Side-chain replacements in a minibinder for a PfkB domain protein

The starting design is a 91-residue minibinder that lays one strand alongside a target strand and rests two helices on the neighbouring surface. Its target is a carbohydrate kinase PfkB domain-containing protein from Aureicoccus marinus. All structures and binding effects here are computed, not measured.

Target sequence: MGLDFIEKHIDAIDLVFLSGKEEMLADLQALSTSKHTLLVPTLGAQGSLAFYENKMYKQEALEVETIVDSTGCGDAFQAAFCLEWIGSKDIQNSLYAGALAAQKVLGYMGGVNTDF

Starting binder: QFRIDDFEAEGEPELDEDGKFRFTKFVITDKDGNELNVYAVSSDPDLSPSEIKIHIRKFRDILRLLSRSGNPEDIPKEILEEILKALKKLR

Modelled complex:
Amino acid sequence: MGLDFIEKHIDAIDLVFLSGKEEMLADLQALSTSKHTLLVPTLGAQGSLAFYENKMYKQEALEVETIVDSTGCGDAFQAAFCLEWIGSKDIQNSLYAGALAAQKVLGYMGGVNTDF
Amino acid sequence: QFRIDDFEAEGEPELDEDGKFRFTKFVITDKDGNELNVYAVSSDPDLSPSEIKIHIRKFRDILRLLSRSGNPEDIPKEILEEILKALKKLR
């Protein structure tokens, strides 16, 4: 995983998205302590977290009735997170916006794939 | 909620110390000139440069489409269809 590379460049970065693993969460929280960088690991079915200034924020994954194809839900999460963050600077609302966009994309892709 | 109509998202692959592309860097600039520097770490450590460029295009397209919806809780079906089209493009 490139945590050493992120750590080396962290002063120039405002926001980091990554696919998280349970084993890295303590390191990510520690990495958030000395910088203004927002670290946002996603955890699949377990939702997402944000670490900022040694604080942890958590968002549960939102339920989707049909999951046929998860392609692009990470991109949708990241895009919606960024748009909310730019507007409100509210970490929890940004996590929620990301989760909603991922939910909508997952649910819609399931419906569309059945006809074509 | 989304309040910015005019923004740009530019992205490029970023090499790690081994010379592999593991990161996508985005700079999102709002209409007031404020910049957000974002790194997205790939879940696939072996992504090629062309695969990373595809992700950059998908991110930009989705970002623009979501900004047009105005509210993540109520994304119009037409916007969702456009997002699907953007996600299915492989080039």
């Amino acid at each position: 995983m490139g945590l050493d590379f992120i750590e080396k460049h962290i002063d120039a970065i405002d926001l980091v998205f990554l696919s998280g693993k349970e084993e890295m969460l303590a390191d990510l929280q520690a990495l958030s302590t000395s910088k203004h960088t927002l670290l946002v690991p996603t955890l699949g079915a377990q939702g997402s977290l944000a670490f900022y200034e040694n604080k942890m924020y958590k968002q549960e994954a939102l339920e989707v009735e049909t999951i046929v194809d998860s392609t692009g839900c990470g991109d949708a999460f990241q895009a919606a997170f960024c748009l909310e963050w730019i507007g409100s600077k509210d970490i929890q609302n940004s996590l929620y916006a990301g989760a909603l966009a991922a939910q909508k994309v997952l649910g819609y892709m399931g419906g569309v794939n059945t006809d074509f | 909620q989304f309040r910015i109509d005019d923004f740009e998202a530019e992205g490029e692959p970023e090499l790690d110390e081994d010379g592999k592309f593991r990161f996508t860097k985005f700079v999102i600039t709002d209409k007031d000139g404020n910049e957000l520097n974002v790194y997205a770490v790939s879940s696939d450590p072996d992504l090629s440069p062309s695969e990373i460029k595809i992700h950059i295009r998908k991110f930009r397209d989705i970002l623009r489409l979501l900004s047009r919806s105005g509210n993540p809780e109520d994304i119009p079906k037409e916007i969702l269809e456009e997002i699907l089209k953007a996600l299915k493009k492989l080039r």

Binder Asn37, Tyr39 and Val41 make backbone hydrogen bonds along target Asp14, Leu15 and Phe17. The binder's first helix covers target Ala79 and Leu83, and its second meets target Tyr108 and Met109. Every replacement is in the binder and is compared with the parent sequence, the best design so far, which changes only when a variant improves on it.

1. Does aspartate 16 to methionine strengthen binding to the target? Result: No, predicted binding stays about the same. Both side chains lie against target Phe5 from a binder loop, so trading charge for hydrophobic surface brings no new partner.

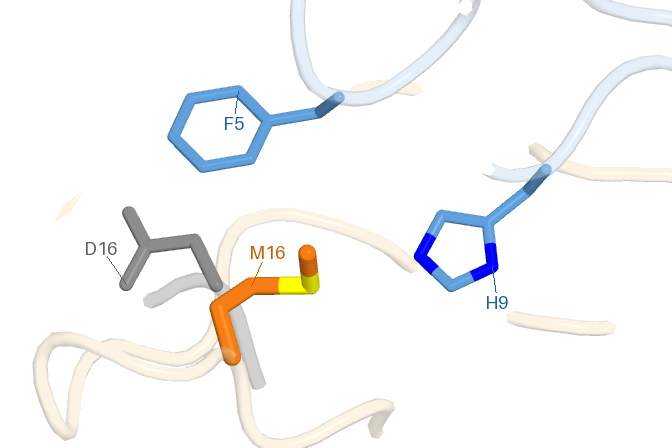
Aspartate 16 to methionine, with the old side chain gray, the new one orange, and target Phe5 and His9 blue. In every panel, a dashed line is a polar contact in that particular model; only those that persist from model to model count as bonds in the text.

2. Does the phenylalanine 23 to tyrosine variant bind less or more avidly than the parent sequence? Result: About equally avidly, by prediction. Either ring reaches target Phe5 from the binder's second strand, and the added hydroxyl shows no benefit.

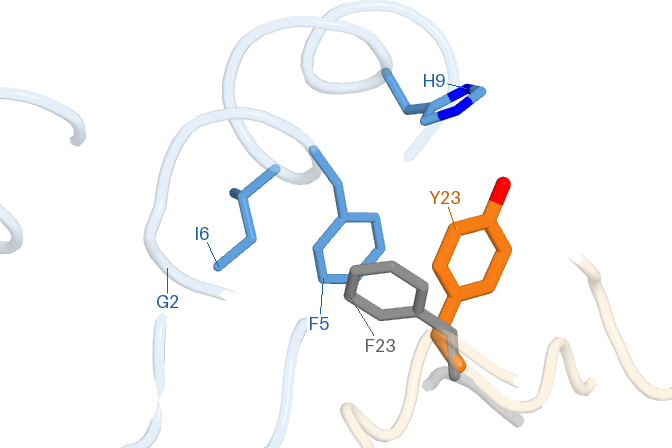
Phenylalanine 23 to tyrosine, with target Phe5, Ile6 and His9.

3. Does leucine 80 to tyrosine cost us anything in binding? Result: No cost; modelled binding holds. In the second helix, the larger ring keeps target Tyr108 and exchanges target Lys104 for Val105 and Met109. Binder Glu81 loses its hydrogen bond to target Tyr108 while binder His55 gains one to target Asp75, so gains and losses may cancel.

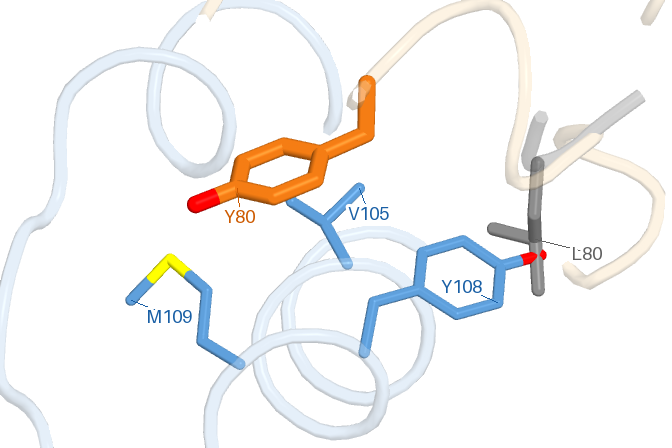
Leucine 80 to tyrosine, with target Val105, Tyr108 and Met109 and the old binder overlaid on the new pose.

4. What does leucine 36 to glutamate mean for target engagement? Result: Much weaker predicted engagement. Leucine, on the pairing strand, nestles against target Asp14, Cys82, Trp85 and Ile86. Glutamate leaves this largely hydrophobic patch for a salt bridge with target Lys89, apparently a poor exchange.

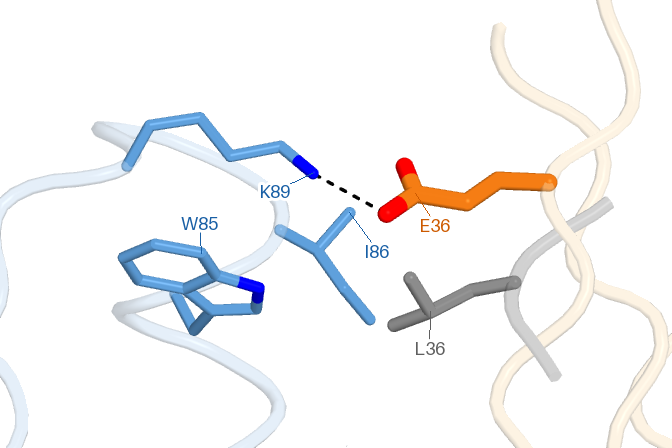
Leucine 36 to glutamate, with target Trp85, Ile86 and Lys89 and the old binder overlaid on the new pose.

5. Do glutamate 14 to alanine and leucine 63 to lysine strengthen binding? Result: No, predicted binding gets weaker. Position 14 loses only a glancing touch on target Phe5. In the first helix, lysine keeps target Leu83 but loses target Ala79. A charge on this nonpolar patch is the likelier cause, though the pair is not separated.

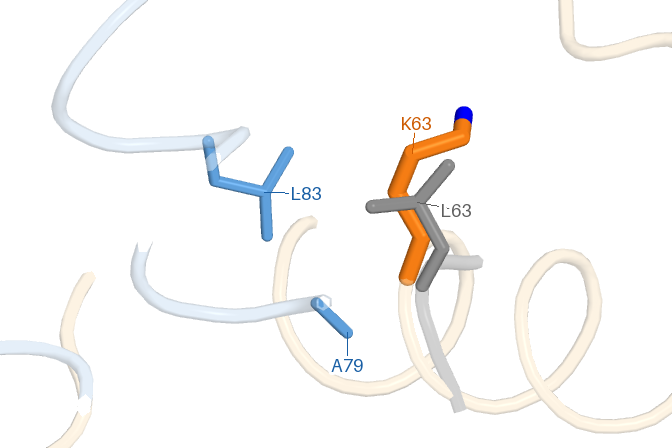
Leucine 63 to lysine, with target Ala79 and Leu83.

6. With phenylalanine 59 to asparagine and lysine 77 to methionine, is binding less or more avid? Result: About equally avid, as computed. Binder Asn59 stays against target Ala79 and replaces ring packing on target Gln78 with a hydrogen bond. Binder Met77 settles on target Tyr108, which lysine only brushes. These contacts may offset the lost ring.

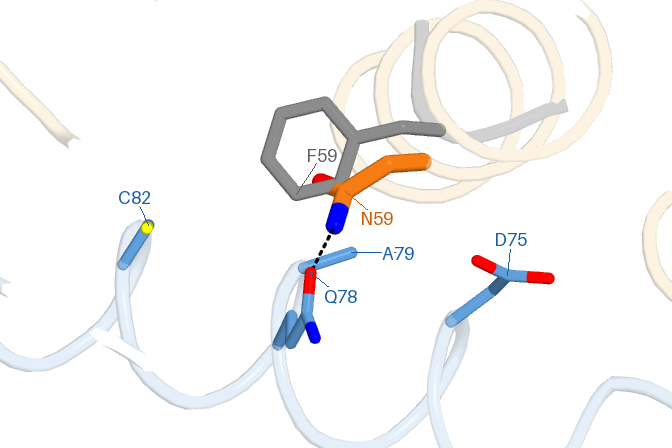
Phenylalanine 59 to asparagine, with target Gln78 and Ala79.

7. Does leucine 87 to serine cost us any binding? Result: No, predicted binding holds. Leucine in the second helix rests on target Gly72, which the short serine hardly reaches. That contact seems to contribute little.

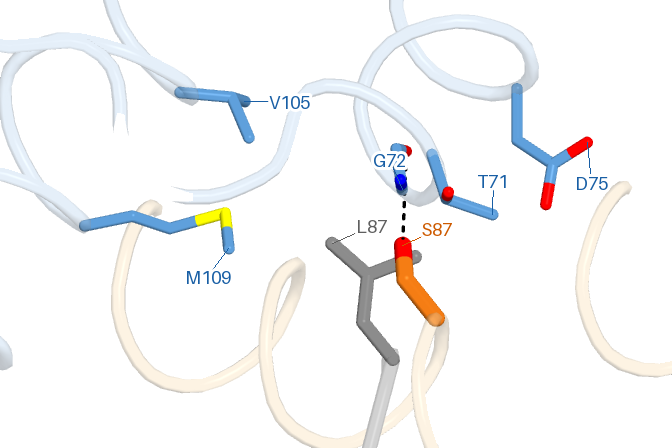
Leucine 87 to serine, with target Gly72, Val105 and Met109.

8. How do valine 41 to leucine and leucine 87 to methionine affect engagement? Result: Essentially no change is predicted. Binder Leu41 keeps its backbone pairing and its contact with target Ile6, adding target Leu18. Binder Met87 extends beyond target Gly72 to Val105 and Met109. Extra hydrophobic contact does not always improve a design.

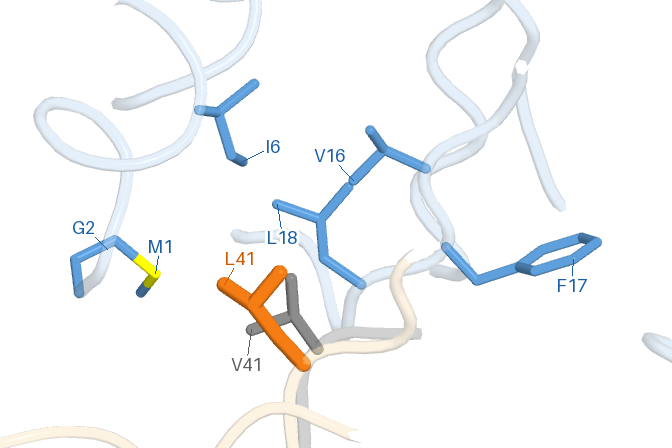
Valine 41 to leucine, with target Ile6, Phe17 and Leu18.

9. Do glutamate 17 to lysine and leucine 63 to histidine strengthen binding? Result: No, modelled binding gets weaker. The charge reversal removes a salt bridge with target Lys8. Histidine still meets target Ala79 and Leu83, but its polar ring may suit them less well than leucine. Either replacement could be responsible.

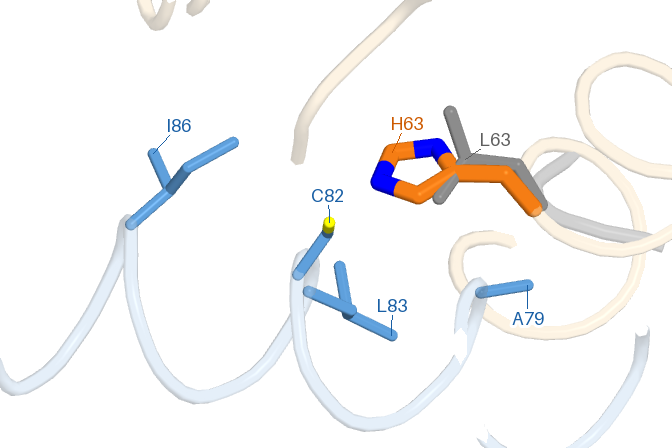
Leucine 63 to histidine, with target Ala79, Cys82, Leu83 and Ile86.

10. With glutamine 1 to tyrosine and glutamate 14 to tyrosine, is binding less or more avid? Result: About equally avid, by prediction. Both original residues only graze the target. Binder Tyr1 now lies on target Ala80, Leu83 and Glu84, with a backbone hydrogen bond to the last, and binder Tyr14 meets target Phe5 and His9. The contacts do not explain the lack of gain.

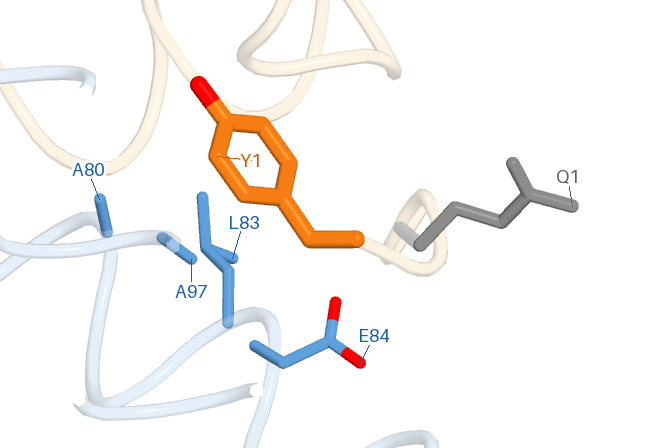
Glutamine 1 to tyrosine, with target Ala80, Leu83 and Glu84.

11. Do phenylalanine 23 to methionine and leucine 87 to phenylalanine cost us anything? Result: No cost; computed binding holds. Position 23 still touches target Phe5 and position 87 target Gly72, suggesting that neither demands a particular shape.

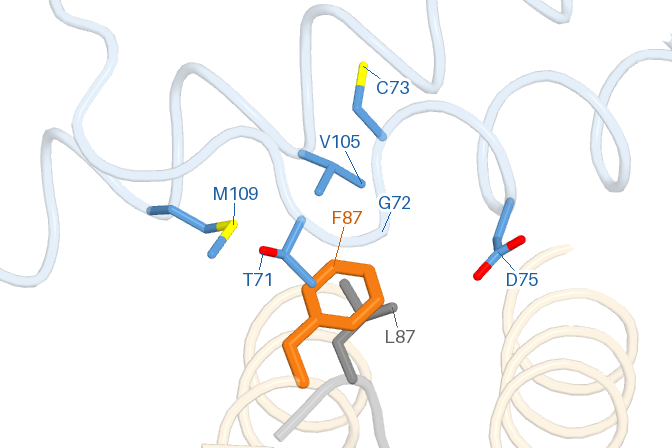
Leucine 87 to phenylalanine, with target Gly72, Val105 and Met109.

12. What does leucine 63 to aspartate mean for engagement? Result: Much weaker predicted engagement. Leucine covers target Ala79 and Leu83, whereas the variant cannot be placed reliably on the target. Burying a short, charged side chain is probably costly here, and aspartate also tends to destabilize helices.

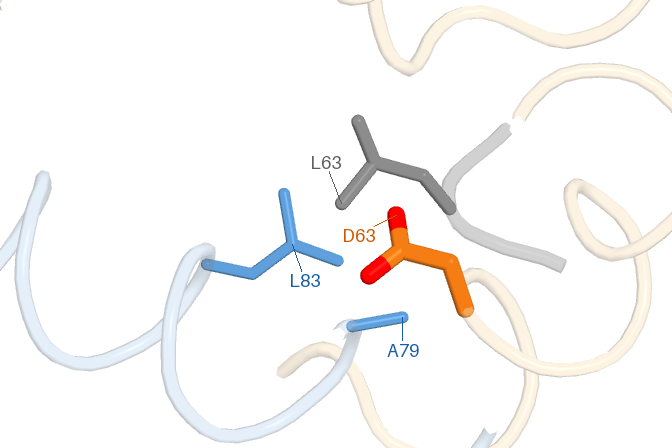
Leucine 63 to aspartate, overlaid on the earlier design's pose, with target Ala79 and Leu83.

13. Does leucine 15 to phenylalanine strengthen binding? Result: Yes, it strengthens predicted binding. Leucine in the first strand only skims target Phe5, and phenylalanine has no lasting target contact. Some contacts even disappear, including the salt bridge from binder Glu17 to target Lys8, so the interface does not explain the gain. This variant becomes the parent sequence.

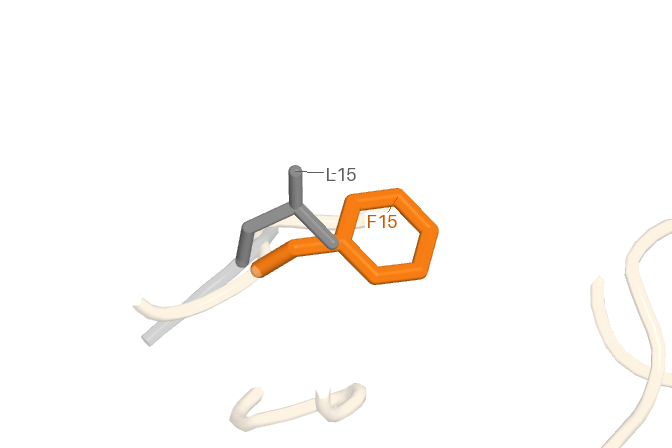
Leucine 15 to phenylalanine, with no target residue near enough to draw.

14. With tyrosine 39 to phenylalanine and arginine 91 to methionine, is binding less or more avid? Result: About equally avid, as modelled. Either ring at 39 lies against target His9, Ile13 and Val16 with the backbone pairing intact, so the hydroxyl looks dispensable. Neither residue at 91 holds a target contact.

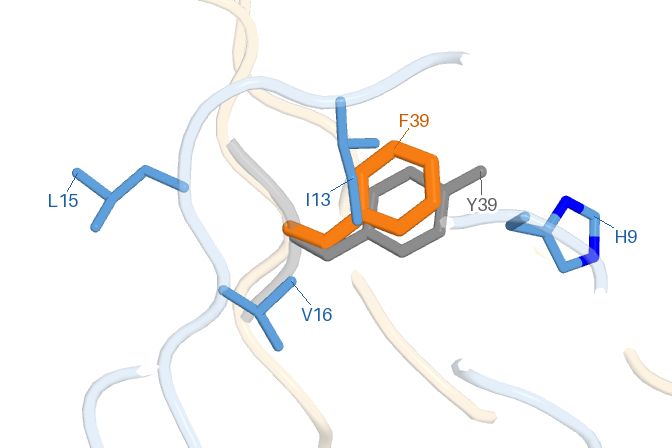
Tyrosine 39 to phenylalanine, with target His9, Ile13 and Val16.

15. Do asparagine 37 to isoleucine and aspartate 74 to asparagine cost us anything? Result: No, the design gains predicted binding. Position 37 loses its side-chain hydrogen bond to target Asp14 but keeps its backbone bonds to target Asp14 and Leu15. Loop position 74 has no stable target contact before or after. Isoleucine favors strands and may steady the pairing, but neither replacement is tested alone. Both join Phe15 in the parent sequence.

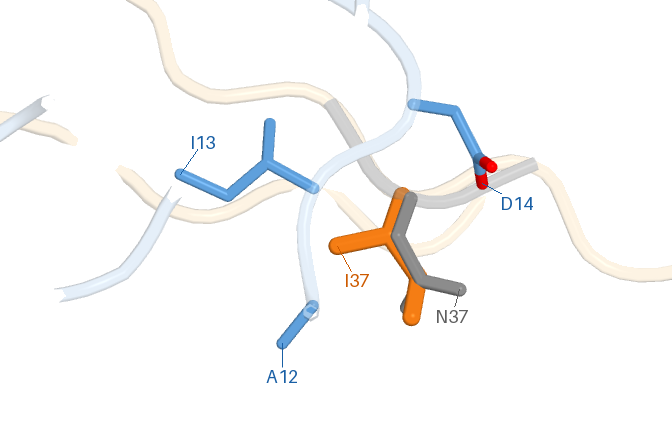
Asparagine 37 to isoleucine, with target Ala12, Ile13 and Asp14.

16. How do valine 38 to lysine and isoleucine 62 to methionine affect engagement? Result: Weaker engagement is predicted. Valine sits against target Leu15 and Phe17, whereas lysine gives these up and bonds through its backbone to target Asp14, suggesting a shifted strand. That may outweigh the fuller contact of binder Met62 with target Asp75, Ala76 and Ala79, though either replacement could contribute.

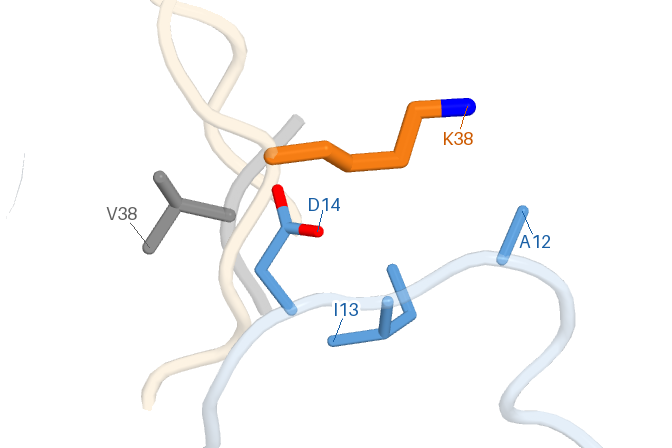
Valine 38 to lysine, with target Ala12, Ile13 and Asp14 and the old binder overlaid on the new pose.

17. Do alanine 40 to leucine and leucine 66 to tyrosine strengthen binding? Result: No, predicted binding stays about the same. On the pairing strand, binder Leu40 presses on target Phe17, which alanine scarcely reaches. In the first helix, binder Tyr66 keeps target Ala79 and trades target Ala80 for Ala76 and Ala101.

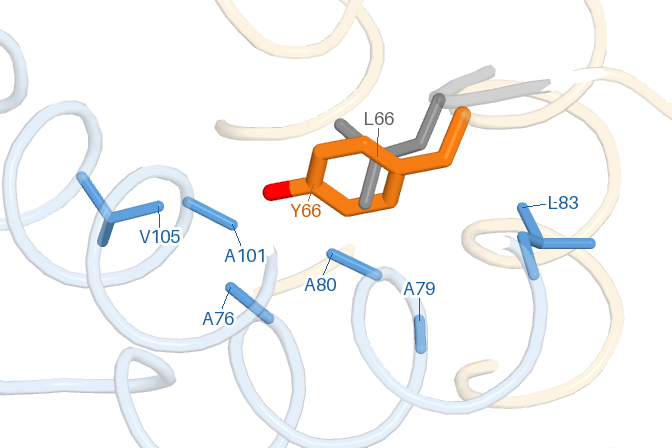
Leucine 66 to tyrosine, with target Ala76, Ala79, Ala80 and Ala101.

18. With tyrosine 39 to serine and leucine 63 to lysine, is binding less or more avid? Result: Far less avid, by prediction, and no reliable pose emerges. Serine removes the ring that covers target His9 and Ile13, while lysine puts a charge where leucine meets target Ala79 and Leu83. The drop exceeds that of trial 5, which also has Lys63, hinting that the ring matters, although the parent sequence and accompanying replacement differ.

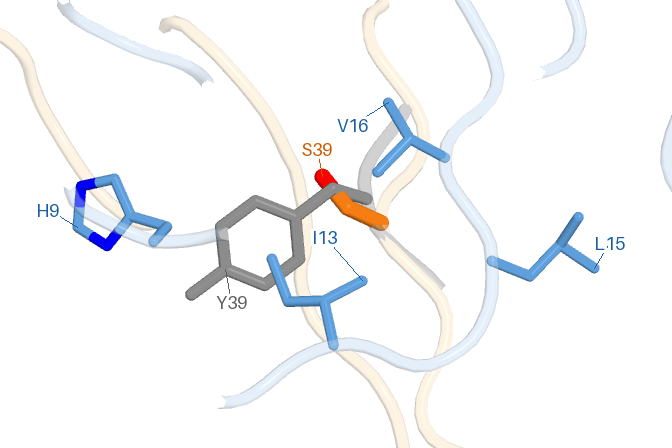
Tyrosine 39 to serine, with target His9, Ile13, Leu15 and Val16.

19. Does leucine 66 to tyrosine alone cost us anything? Result: Yes, predicted binding weakens. Tyrosine reaches target Ala101 but loses leucine's contacts with target Ala79 and Ala80, perhaps because the ring fits poorly there. Trial 17 differs only by binder Leu40, which therefore appears to compensate.

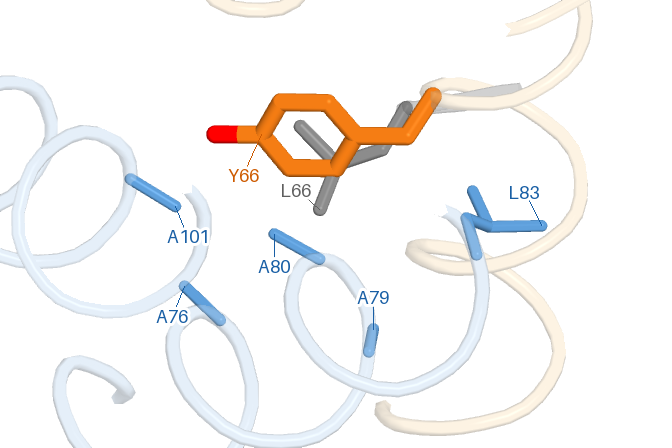
Leucine 66 to tyrosine, with target Ala79, Ala80 and Ala101.

The best design comes from trial 15 and carries leucine 15 to phenylalanine, asparagine 37 to isoleucine and aspartate 74 to asparagine. Its predicted binding is far better than the starting design's, and its interface is modelled with confidence.

Final binder: QFRIDDFEAEGEPEFDEDGKFRFTKFVITDKDGNELIVYAVSSDPDLSPSEIKIHIRKFRDILRLLSRSGNPENIPKEILEEILKALKKLR

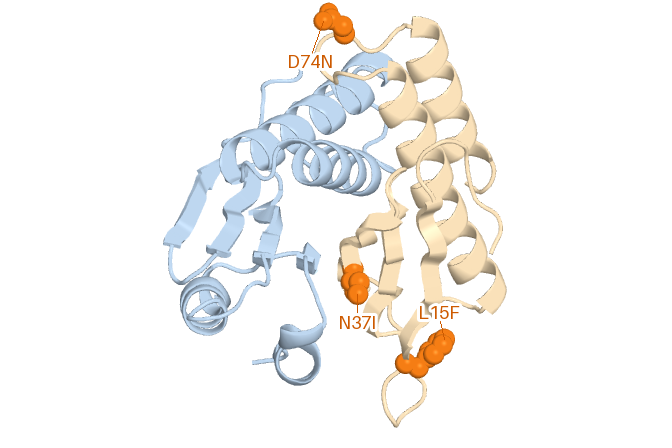
The final complex, with the target pale blue, the binder pale orange and side chains that differ from the start as orange spheres.

The predictions favor a binder strand paired along target Asp14 to Phe17 and lined with hydrophobic side chains. Binder Leu36 suits target Cys82, Trp85 and Ile86. Paired replacements also suggest keeping valine at binder position 38, against target Leu15 and Phe17, and an aromatic ring at 39, against target His9 and Ile13. In the first helix, leucines at 63 and 66 suit the nonpolar surface of target Ala79, Ala80 and Leu83. Binder Phe15 and the pair Ile37 and Asn74 are favored without adding target contacts, while positions 23, 80 and 87 tolerate the alternatives tried.

The predictions argue most clearly against acidic residues at binder positions 36 and 63, and also against tyrosine at 66 on its own. With less certainty, they discourage lysine or histidine at 63, lysine at 38 and loss of the ring at 39.